# Designing a minibinder for a DUF4253 domain-containing protein

The target is a DUF4253 domain-containing protein from Actinomycetes.

Target sequence: MGWQGPVNHHPPSPLSAMLRSWEDRFGVRVVRVGFDTLDVSVAAPPVTEEHALHVAAEHFAFCPDNVQQGPETLREYAKAIQGGNSWSFWWD

Starting binder sequence: SNNIKVYELRDTLTDGDNTYRLFPVFEVEGDNPEPIVAIVVDDTKGEKLKTVSPKSVDDDTATFEIDGKTVTYDKKALIDSARNGRVYIEAAEQ

This is the structural model for those sequences.
């Protein structure tokens, strides 16, 4: 079972690239790291509905539990983060 | 709560010497997958990340354009993957 060929050809998730991009795009800084949580400050949050929807999708890729166990849709999640200066993530 | 679920696909695109990881995100209500964005990581250029909106959506497919190249996802295949508990599918070749 050491090699699994094409069936294991799925790409790794975008997590580290996303945090770096968030620092660049939104002025994100990590403020607290817990066992299963992450809290960040956001200096320049998305302010339009469309931009917040795109960021909500990024949050889903980063931490799907935030969407699935909270508002359950990206559009409702986007409303909660639009213009917000803090993002909190929790992995169940 | 409602019947909308969110899914992330994981895919790759190679275009000449450029290599990308693609993470299209869909909302699925009933049997209708609606593409929201594709998260694109350019592995050739230091893992720069961007998002792109869908280029076109019809009854059978959702299409994204990444740096001039189109990537198309079959909606039925996506639904079959989601219903079987799979999160990731490979893109069809262009």

All structures and binding outcomes here are computed predictions, and none has been measured.

## Design 1

Problem: What does F23L+I39A, in the binder's second and third strands, do to the complex?

Solution: It brings a large predicted loss. In the incumbent, the best design so far, binder Phe23 lies against target Pro12, Ser13 and Pro14, while binder Ile39 meets target Met18 and Glu58. With both side chains smaller, no reliable binding position emerges, perhaps because too little nonpolar surface remains.

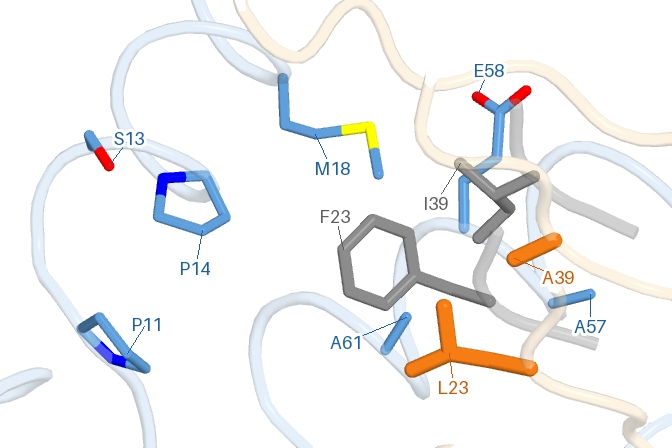
F23L+I39A near target Ser13, Pro14, Met18 and Glu58, with old side chains gray, new ones orange and target residues blue. Each close-up shows one of several predicted models, with close polar atoms joined by dashes; some don't hold up in repeat predictions, and the text doesn't count them.

## Design 2

Problem: How does V41S+L49Y fare in strands three and four?

Solution: It ranks far lower. Binder Val41 and Leu49 both touch target Ala17, and Leu49 also reaches target Met18 and Ser21. The new binder cannot be placed with confidence. Polar serine or bulky tyrosine may suit this helix surface poorly.

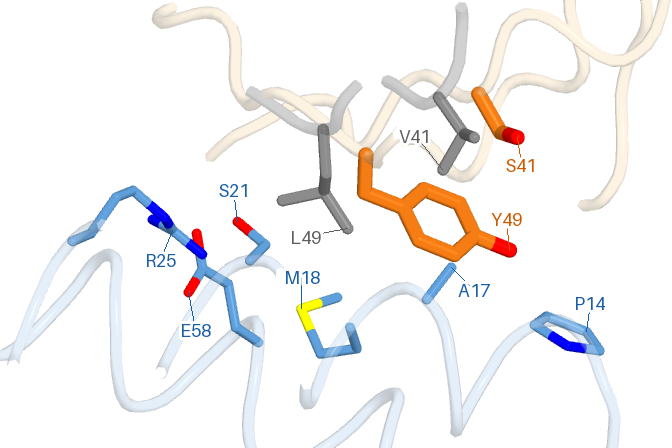
V41S+L49Y beside target Ala17, Met18 and Ser21.

## Design 3

Problem: What follows from N2L+D11F, in the opening loop and first strand?

Solution: The pair is predicted to destabilize the complex greatly. Binder Asn2 has no stable contact and Asp11 only grazes target Pro11; neither new residue engages the target. Elsewhere, binder Arg21, Glu27 and Val41 lose their packing against target Pro12, Leu74 and Ala17, respectively, suggesting an indirect effect.

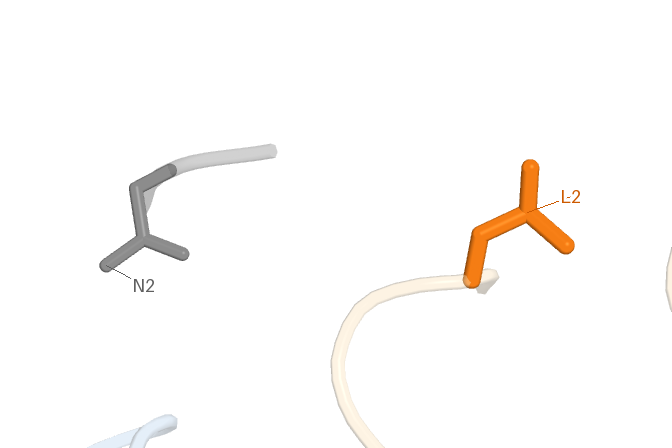
N2L, with the old binder overlaid on the new pose and no target residue close enough to draw.

## Design 4

Problem: How does L9E+V71F, in strands one and seven, compare?

Solution: It ranks lower. Neither position holds a target contact before or after, yet the binder shifts. Its Val6 leaves target Leu74, and its Glu8 leaves target Phe60 and Ala61. A new charge or a larger ring may disturb the fold supporting them.

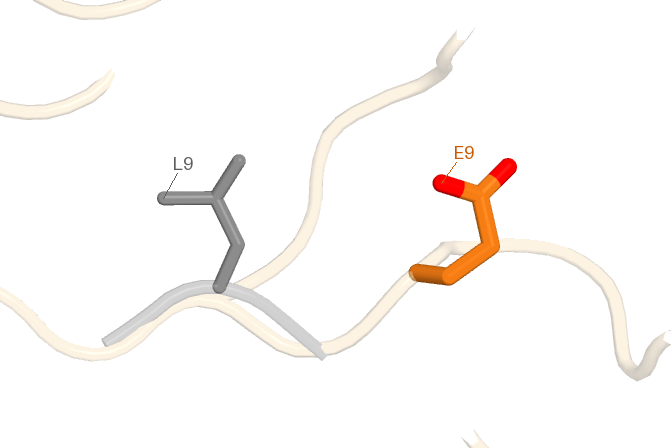
L9E, with the old binder overlaid on the new pose and no target residue in range.

## Design 5

Problem: What happens with R10K+E47H, in strands one and four?

Solution: The predicted loss is large. Binder Arg10 rests against target Pro11 and Ser13, and binder Glu47 forms a salt bridge with target Arg20. No dependable pose remains. Lysine lacks arginine's broad, flat tip and histidine lacks glutamate's negative charge, so either could be responsible.

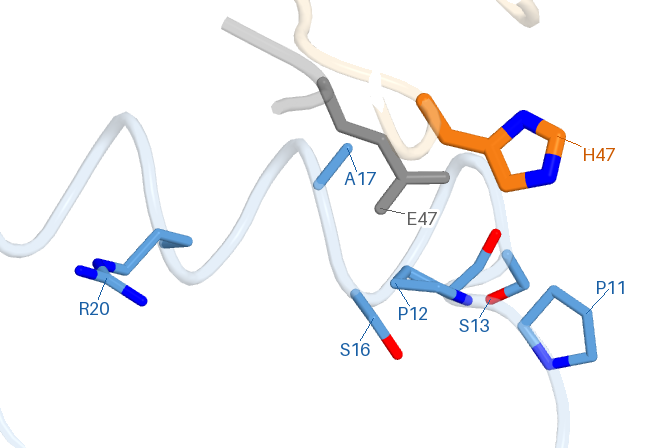
E47H near target Ser16, Ala17 and Arg20.

## Design 6

Problem: What is the effect of R10V+D11Y, side by side in strand one?

Solution: The design ranks far below the incumbent. Binder Arg10's contacts with target Pro11 and Ser13, and binder Asp11's light touch on that proline, give way to an uncertain placement. Like design 5, this may reflect a need for arginine, though neither design replaces it alone.

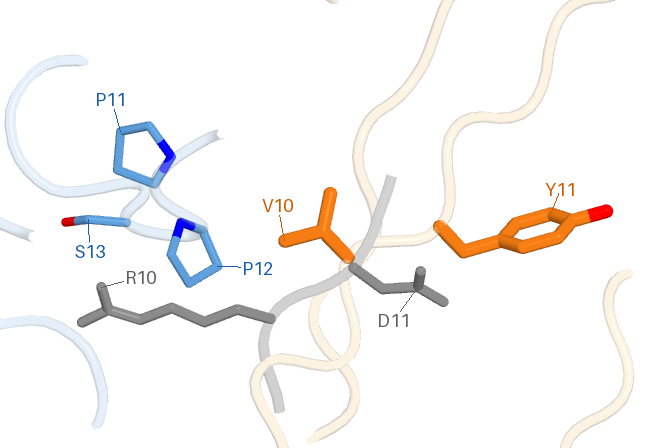
R10V+D11Y beside target Pro11, Pro12 and Ser13.

## Design 7

Problem: Where does R21K+E27M, both in strand two, leave the design?

Solution: It suffers a large predicted loss. Binder Arg21 lies along target Pro11 and Pro12 and hydrogen-bonds to the backbone of target Pro12 and Ser13. Binder Glu27 touches target Leu74 and hydrogen-bonds to its backbone. The new pose is unresolved, plausibly because lysine offers fewer hydrogen-bonding groups and methionine accepts such bonds poorly.

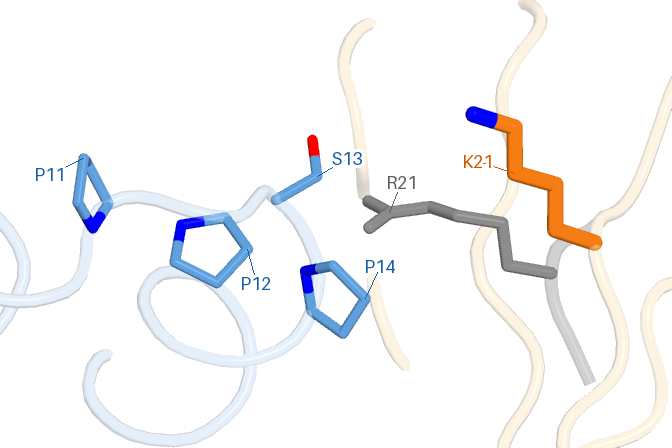
R21K beside target Pro11 through Pro14.

## Design 8

Problem: How does the complex respond to V6F+Y7F in strand one?

Solution: These replacements are predicted to destabilize it severely. Binder Phe6 keeps valine's contacts with target Phe60 and Leu74 and adds target Val67 and Thr73; position 7 still just brushes target Phe60.

However, the binder moves. Its Val25 gains target Phe60, but its Ile4 leaves target Thr73 and its Glu27 loses both packing and hydrogen bonding with target Leu74. The larger ring may push these neighbors away.

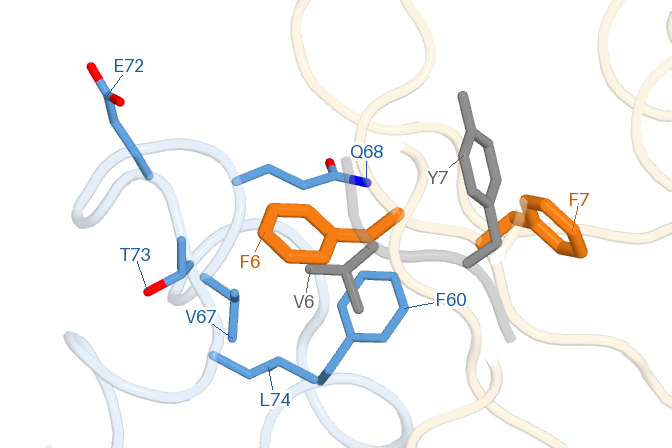
V6F+Y7F near target Phe60, Val67, Thr73 and Leu74.

## Design 9

Problem: What comes of E47G+L49I in strand four?

Solution: It ranks much lower. Glycine cannot reproduce binder Glu47's salt bridge with target Arg20. Isoleucine branches closer to the backbone than binder Leu49 and may fit differently against target Ala17, Met18 and Ser21. No trustworthy pose is available to separate the effects.

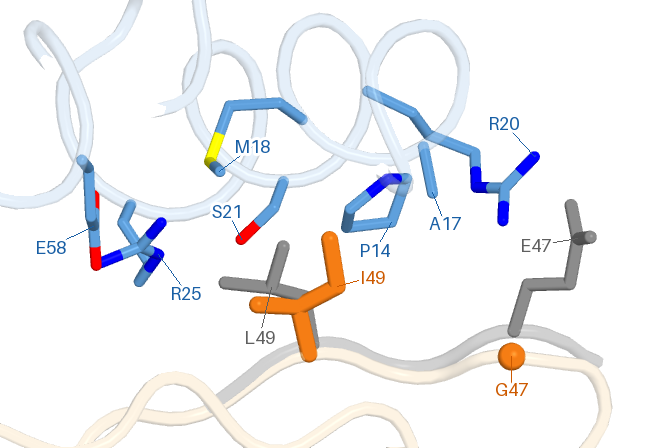
E47G+L49I near target Ala17, Met18, Arg20 and Ser21.

## Design 10

Problem: How does L9V+G85H, in strand one and a later loop, fare?

Solution: It gives a predicted gain and becomes the incumbent. Neither position has a persistent target contact before or after, and binder Val41 loses its packing against target Ala17, so contacts do not explain the result. Valine favors strands and might support the fold better than design 4's glutamate, but its contribution is not isolated.

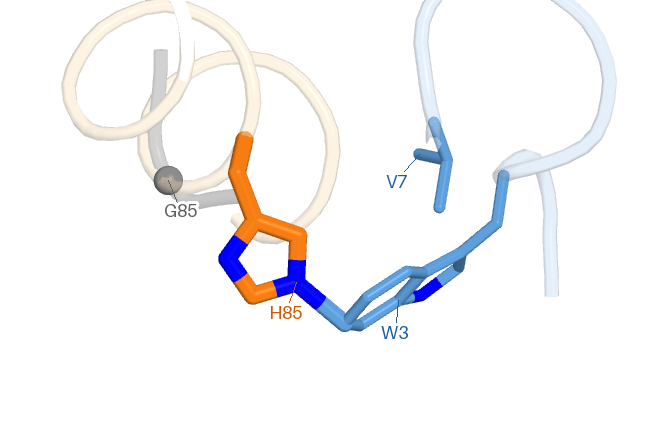
G85H with target Trp3 and Val7.

## Design 11

Problem: What does G46N+K48L, in strand four and the preceding loop, do?

Solution: The design ranks far lower. Binder position 46 trades a glancing contact with target Arg20 for one with target Ala17. Binder Leu48 meets target Met18 and Ser21, whereas Lys48 had no lasting partner. The binder adopts a different pose, so these contacts do not simply add to the existing interface.

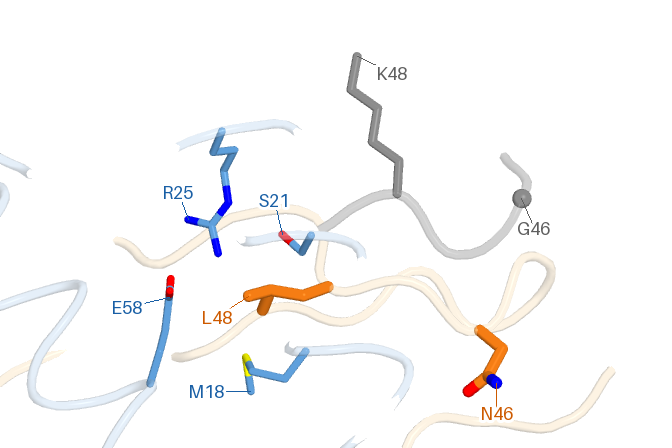
G46N+K48L near target Met18 and Ser21, with the old binder overlaid on the new pose.

## Design 12

Problem: What happens when G46N+V52A alters that loop and strand four?

Solution: A large predicted loss results, with no credible pose. In the incumbent, binder Gly46 only skims target Arg20 and binder Val52 has no regular partner. Glycine permits unusual backbone angles, so the loop may need it for shape.

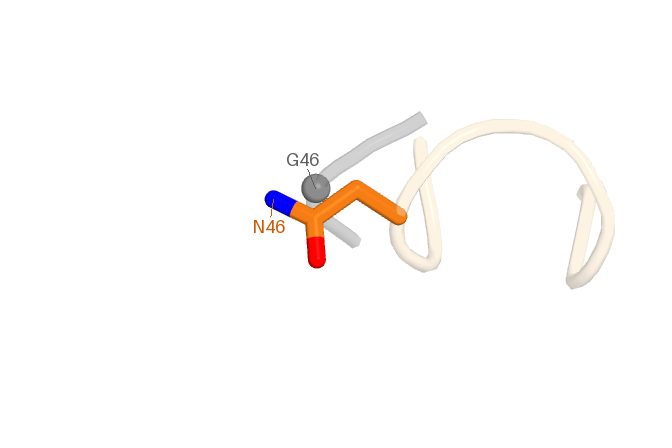
G46N, with no target residue close enough to draw.

## Design 13

Problem: How does P24I+V52A, in strands two and four, compare?

Solution: It is predicted to stabilize the complex and becomes the incumbent. Binder position 24 stays out of steady contact, while Ala52 now lightly touches target His54. As the pose shifts, binder Arg10 gains a hydrogen bond to target Pro11's backbone, and binder Val25 gains target Phe60 and Leu74. Binder Phe23, Glu27 and Ile36 give up packing against target Ser13, Leu74 and Leu53, respectively.

Replacing proline restores a backbone hydrogen-bond donor and may regularize the strand, though neither replacement can take sole credit. V52A's presence here also points suspicion toward G46N in design 12.

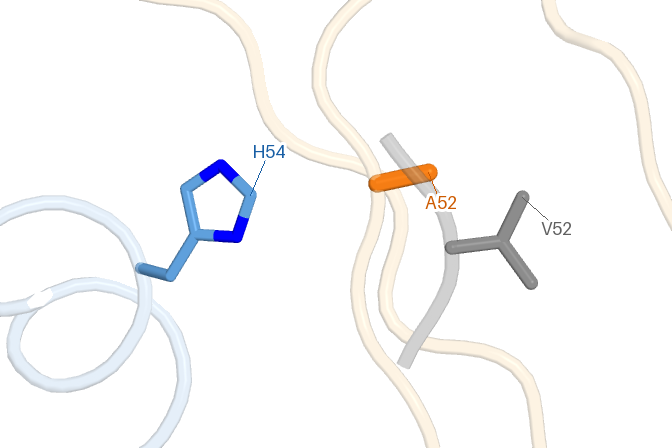
V52A beside target His54.

## Design 14

Problem: What follows from E8Q+G46N, in strand one and the loop before strand four?

Solution: The pair ranks far below the incumbent. Binder Glu8 lies against target Phe60 and Ala61; Gln8 keeps Phe60 and hydrogen-bonds to its backbone but loses Ala61. Binder position 46 still grazes target Arg20. The pose shifts, and binder Arg10 loses target His10 and Pro11, hydrogen bond included, which may outweigh the new bond.

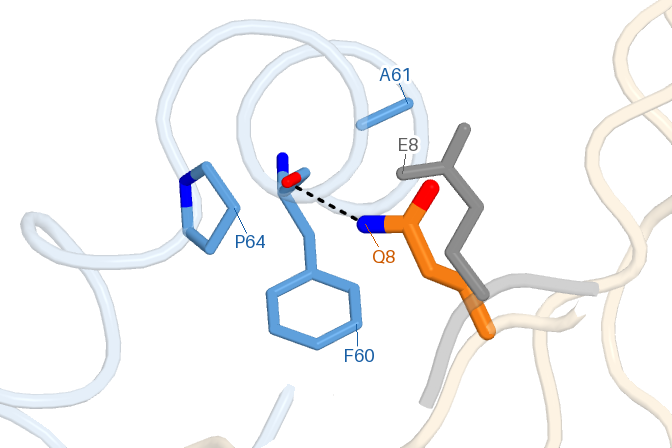
E8Q near target Phe60, Ala61 and Pro64.

## Design 15

Problem: What is the effect of R21E+V41H in strands two and three?

Solution: It is predicted to destabilize the complex substantially. Binder Arg21 lies along target Pro11 and Pro12 and bonds to the latter's backbone, whereas Glu21 merely brushes target Pro14. Binder Val41 skims target Pro14 and Ala17, and His41 only Ala17. Binder Arg10 also loses target His10 and Pro11. Glutamate cannot donate arginine's hydrogen bond, which probably helps hold this loop.

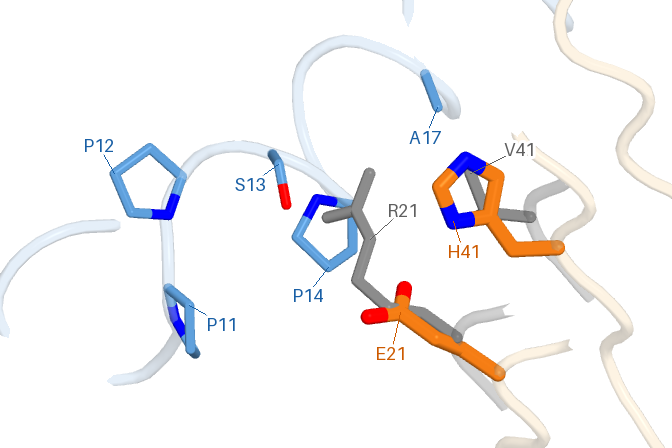
R21E+V41H near target Pro11, Pro12, Pro14 and Ala17.

## Design 16

Problem: Where does E47D+E90L, in strand four and a loop near the chain's end, rank?

Solution: It ranks far lower. Binder Asp47 touches target Pro14 instead of pairing with target Arg20 as Glu47 does. Binder Leu90 meets target Pro14, Met18 and Ala61, where Glu90 had no stable contact. The pose is different: aspartate may be too short for the salt bridge, or leucine may favor another orientation.

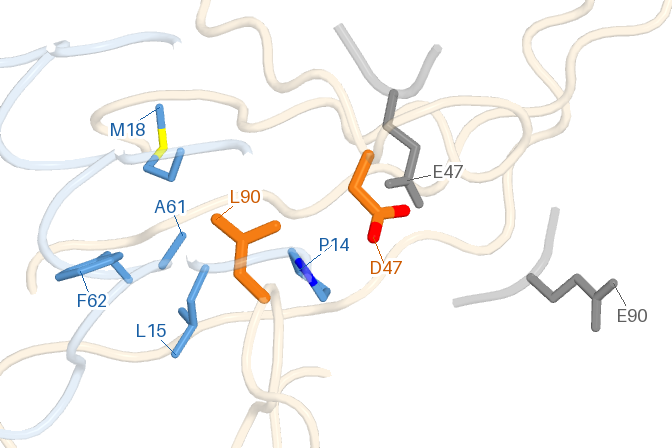
E47D+E90L near target Pro14, Met18 and Ala61, with the old binder overlaid on the new pose.

## Design 17

Problem: What does E8Q+V41H, in strands one and three, produce?

Solution: It produces a large predicted loss. Binder Glu8's contacts with target Phe60 and Ala61, and binder Val41's faint ones with target Pro14 and Ala17, give way to an unreliable placement. Both replacements appear in earlier losses, but never alone, so the cause stays open.

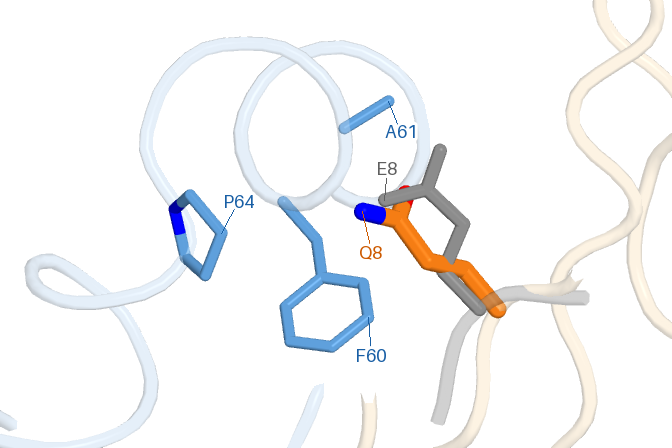
E8Q with target Phe60, Ala61 and Pro64.

## Design 18

Problem: How does P35D+E47Y fare in strands three and four?

Solution: It ranks much lower. Binder Pro35 nestles against target Leu53, Leu74 and Arg75, and binder Glu47 pairs with target Arg20. Neither new residue keeps a steady contact, and the shifted binder's Arg10 loses target His10 and Pro11. Aspartate probably suits the leucines poorly, while tyrosine lacks the charge for a salt bridge.

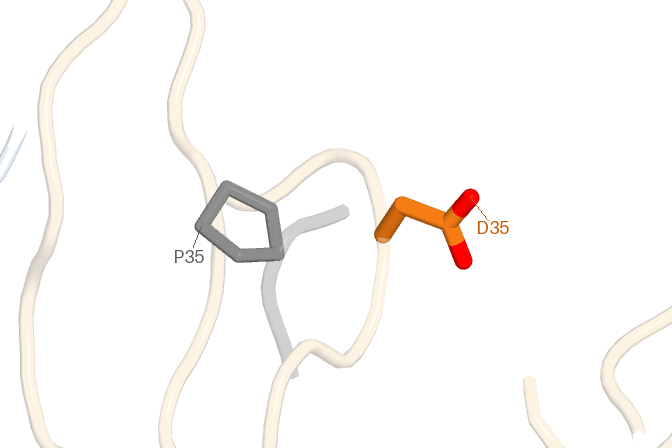
P35D, with the old binder overlaid on the new pose and no target residue in range.

## What the predictions favor

The best overall is design 13, carrying L9V+P24I+V52A+G85H. It ranks far higher than the start and has a confidently predicted interface.

Final binder sequence: SNNIKVYEVRDTLTDGDNTYRLFIVFEVEGDNPEPIVAIVVDDTKGEKLKTASPKSVDDDTATFEIDGKTVTYDKKALIDSARNHRVYIEAAEQ

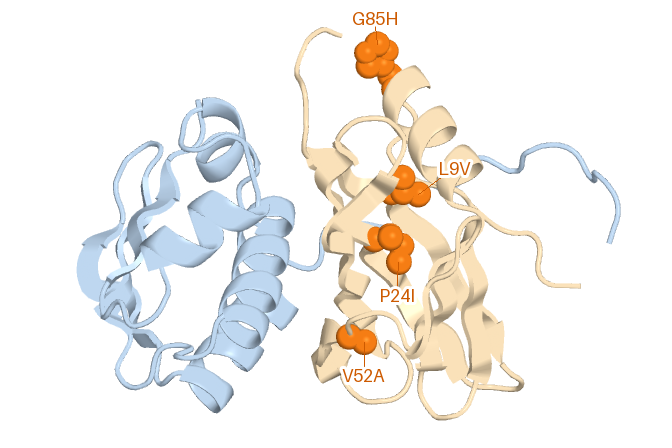
The final complex, with the target pale blue, the binder pale orange and side chains that differ from the start as orange spheres.

At the target's Pro11–Pro14 loop, the predictions favor side chains that lie against prolines and bond to exposed backbone. Binder Arg10 and Arg21 do both, and Phe23 adds an aromatic surface.

Across the target's helices, they favor modest nonpolar side chains. Binder Val6 and Val25 cover target Phe60 and Leu74, and binder Pro35 meets target Leu53 and Leu74. Binder Val37 and Ile39 share target Ala57, while Ile39 and Leu49 share target Met18.

Polar groups complete the modelled interface. Binder Glu47 pairs with target Arg20, and binder Glu27 pairs with target Arg75 and bonds to Leu74's backbone. Binder Glu8 lies against target Phe60 and Ala61, while binder Thr51 and Ser53 hydrogen-bond to target His54.

Because every replacement comes in a pair, single-position advice is tentative. The predictions disfavor replacing binder Arg10, Arg21, Gly46 or Glu47, placing rings at binder positions 6, 11 or 49, and adding contacts at the cost of the pose. They favor keeping the contacting side chains and adjusting the positions that support them.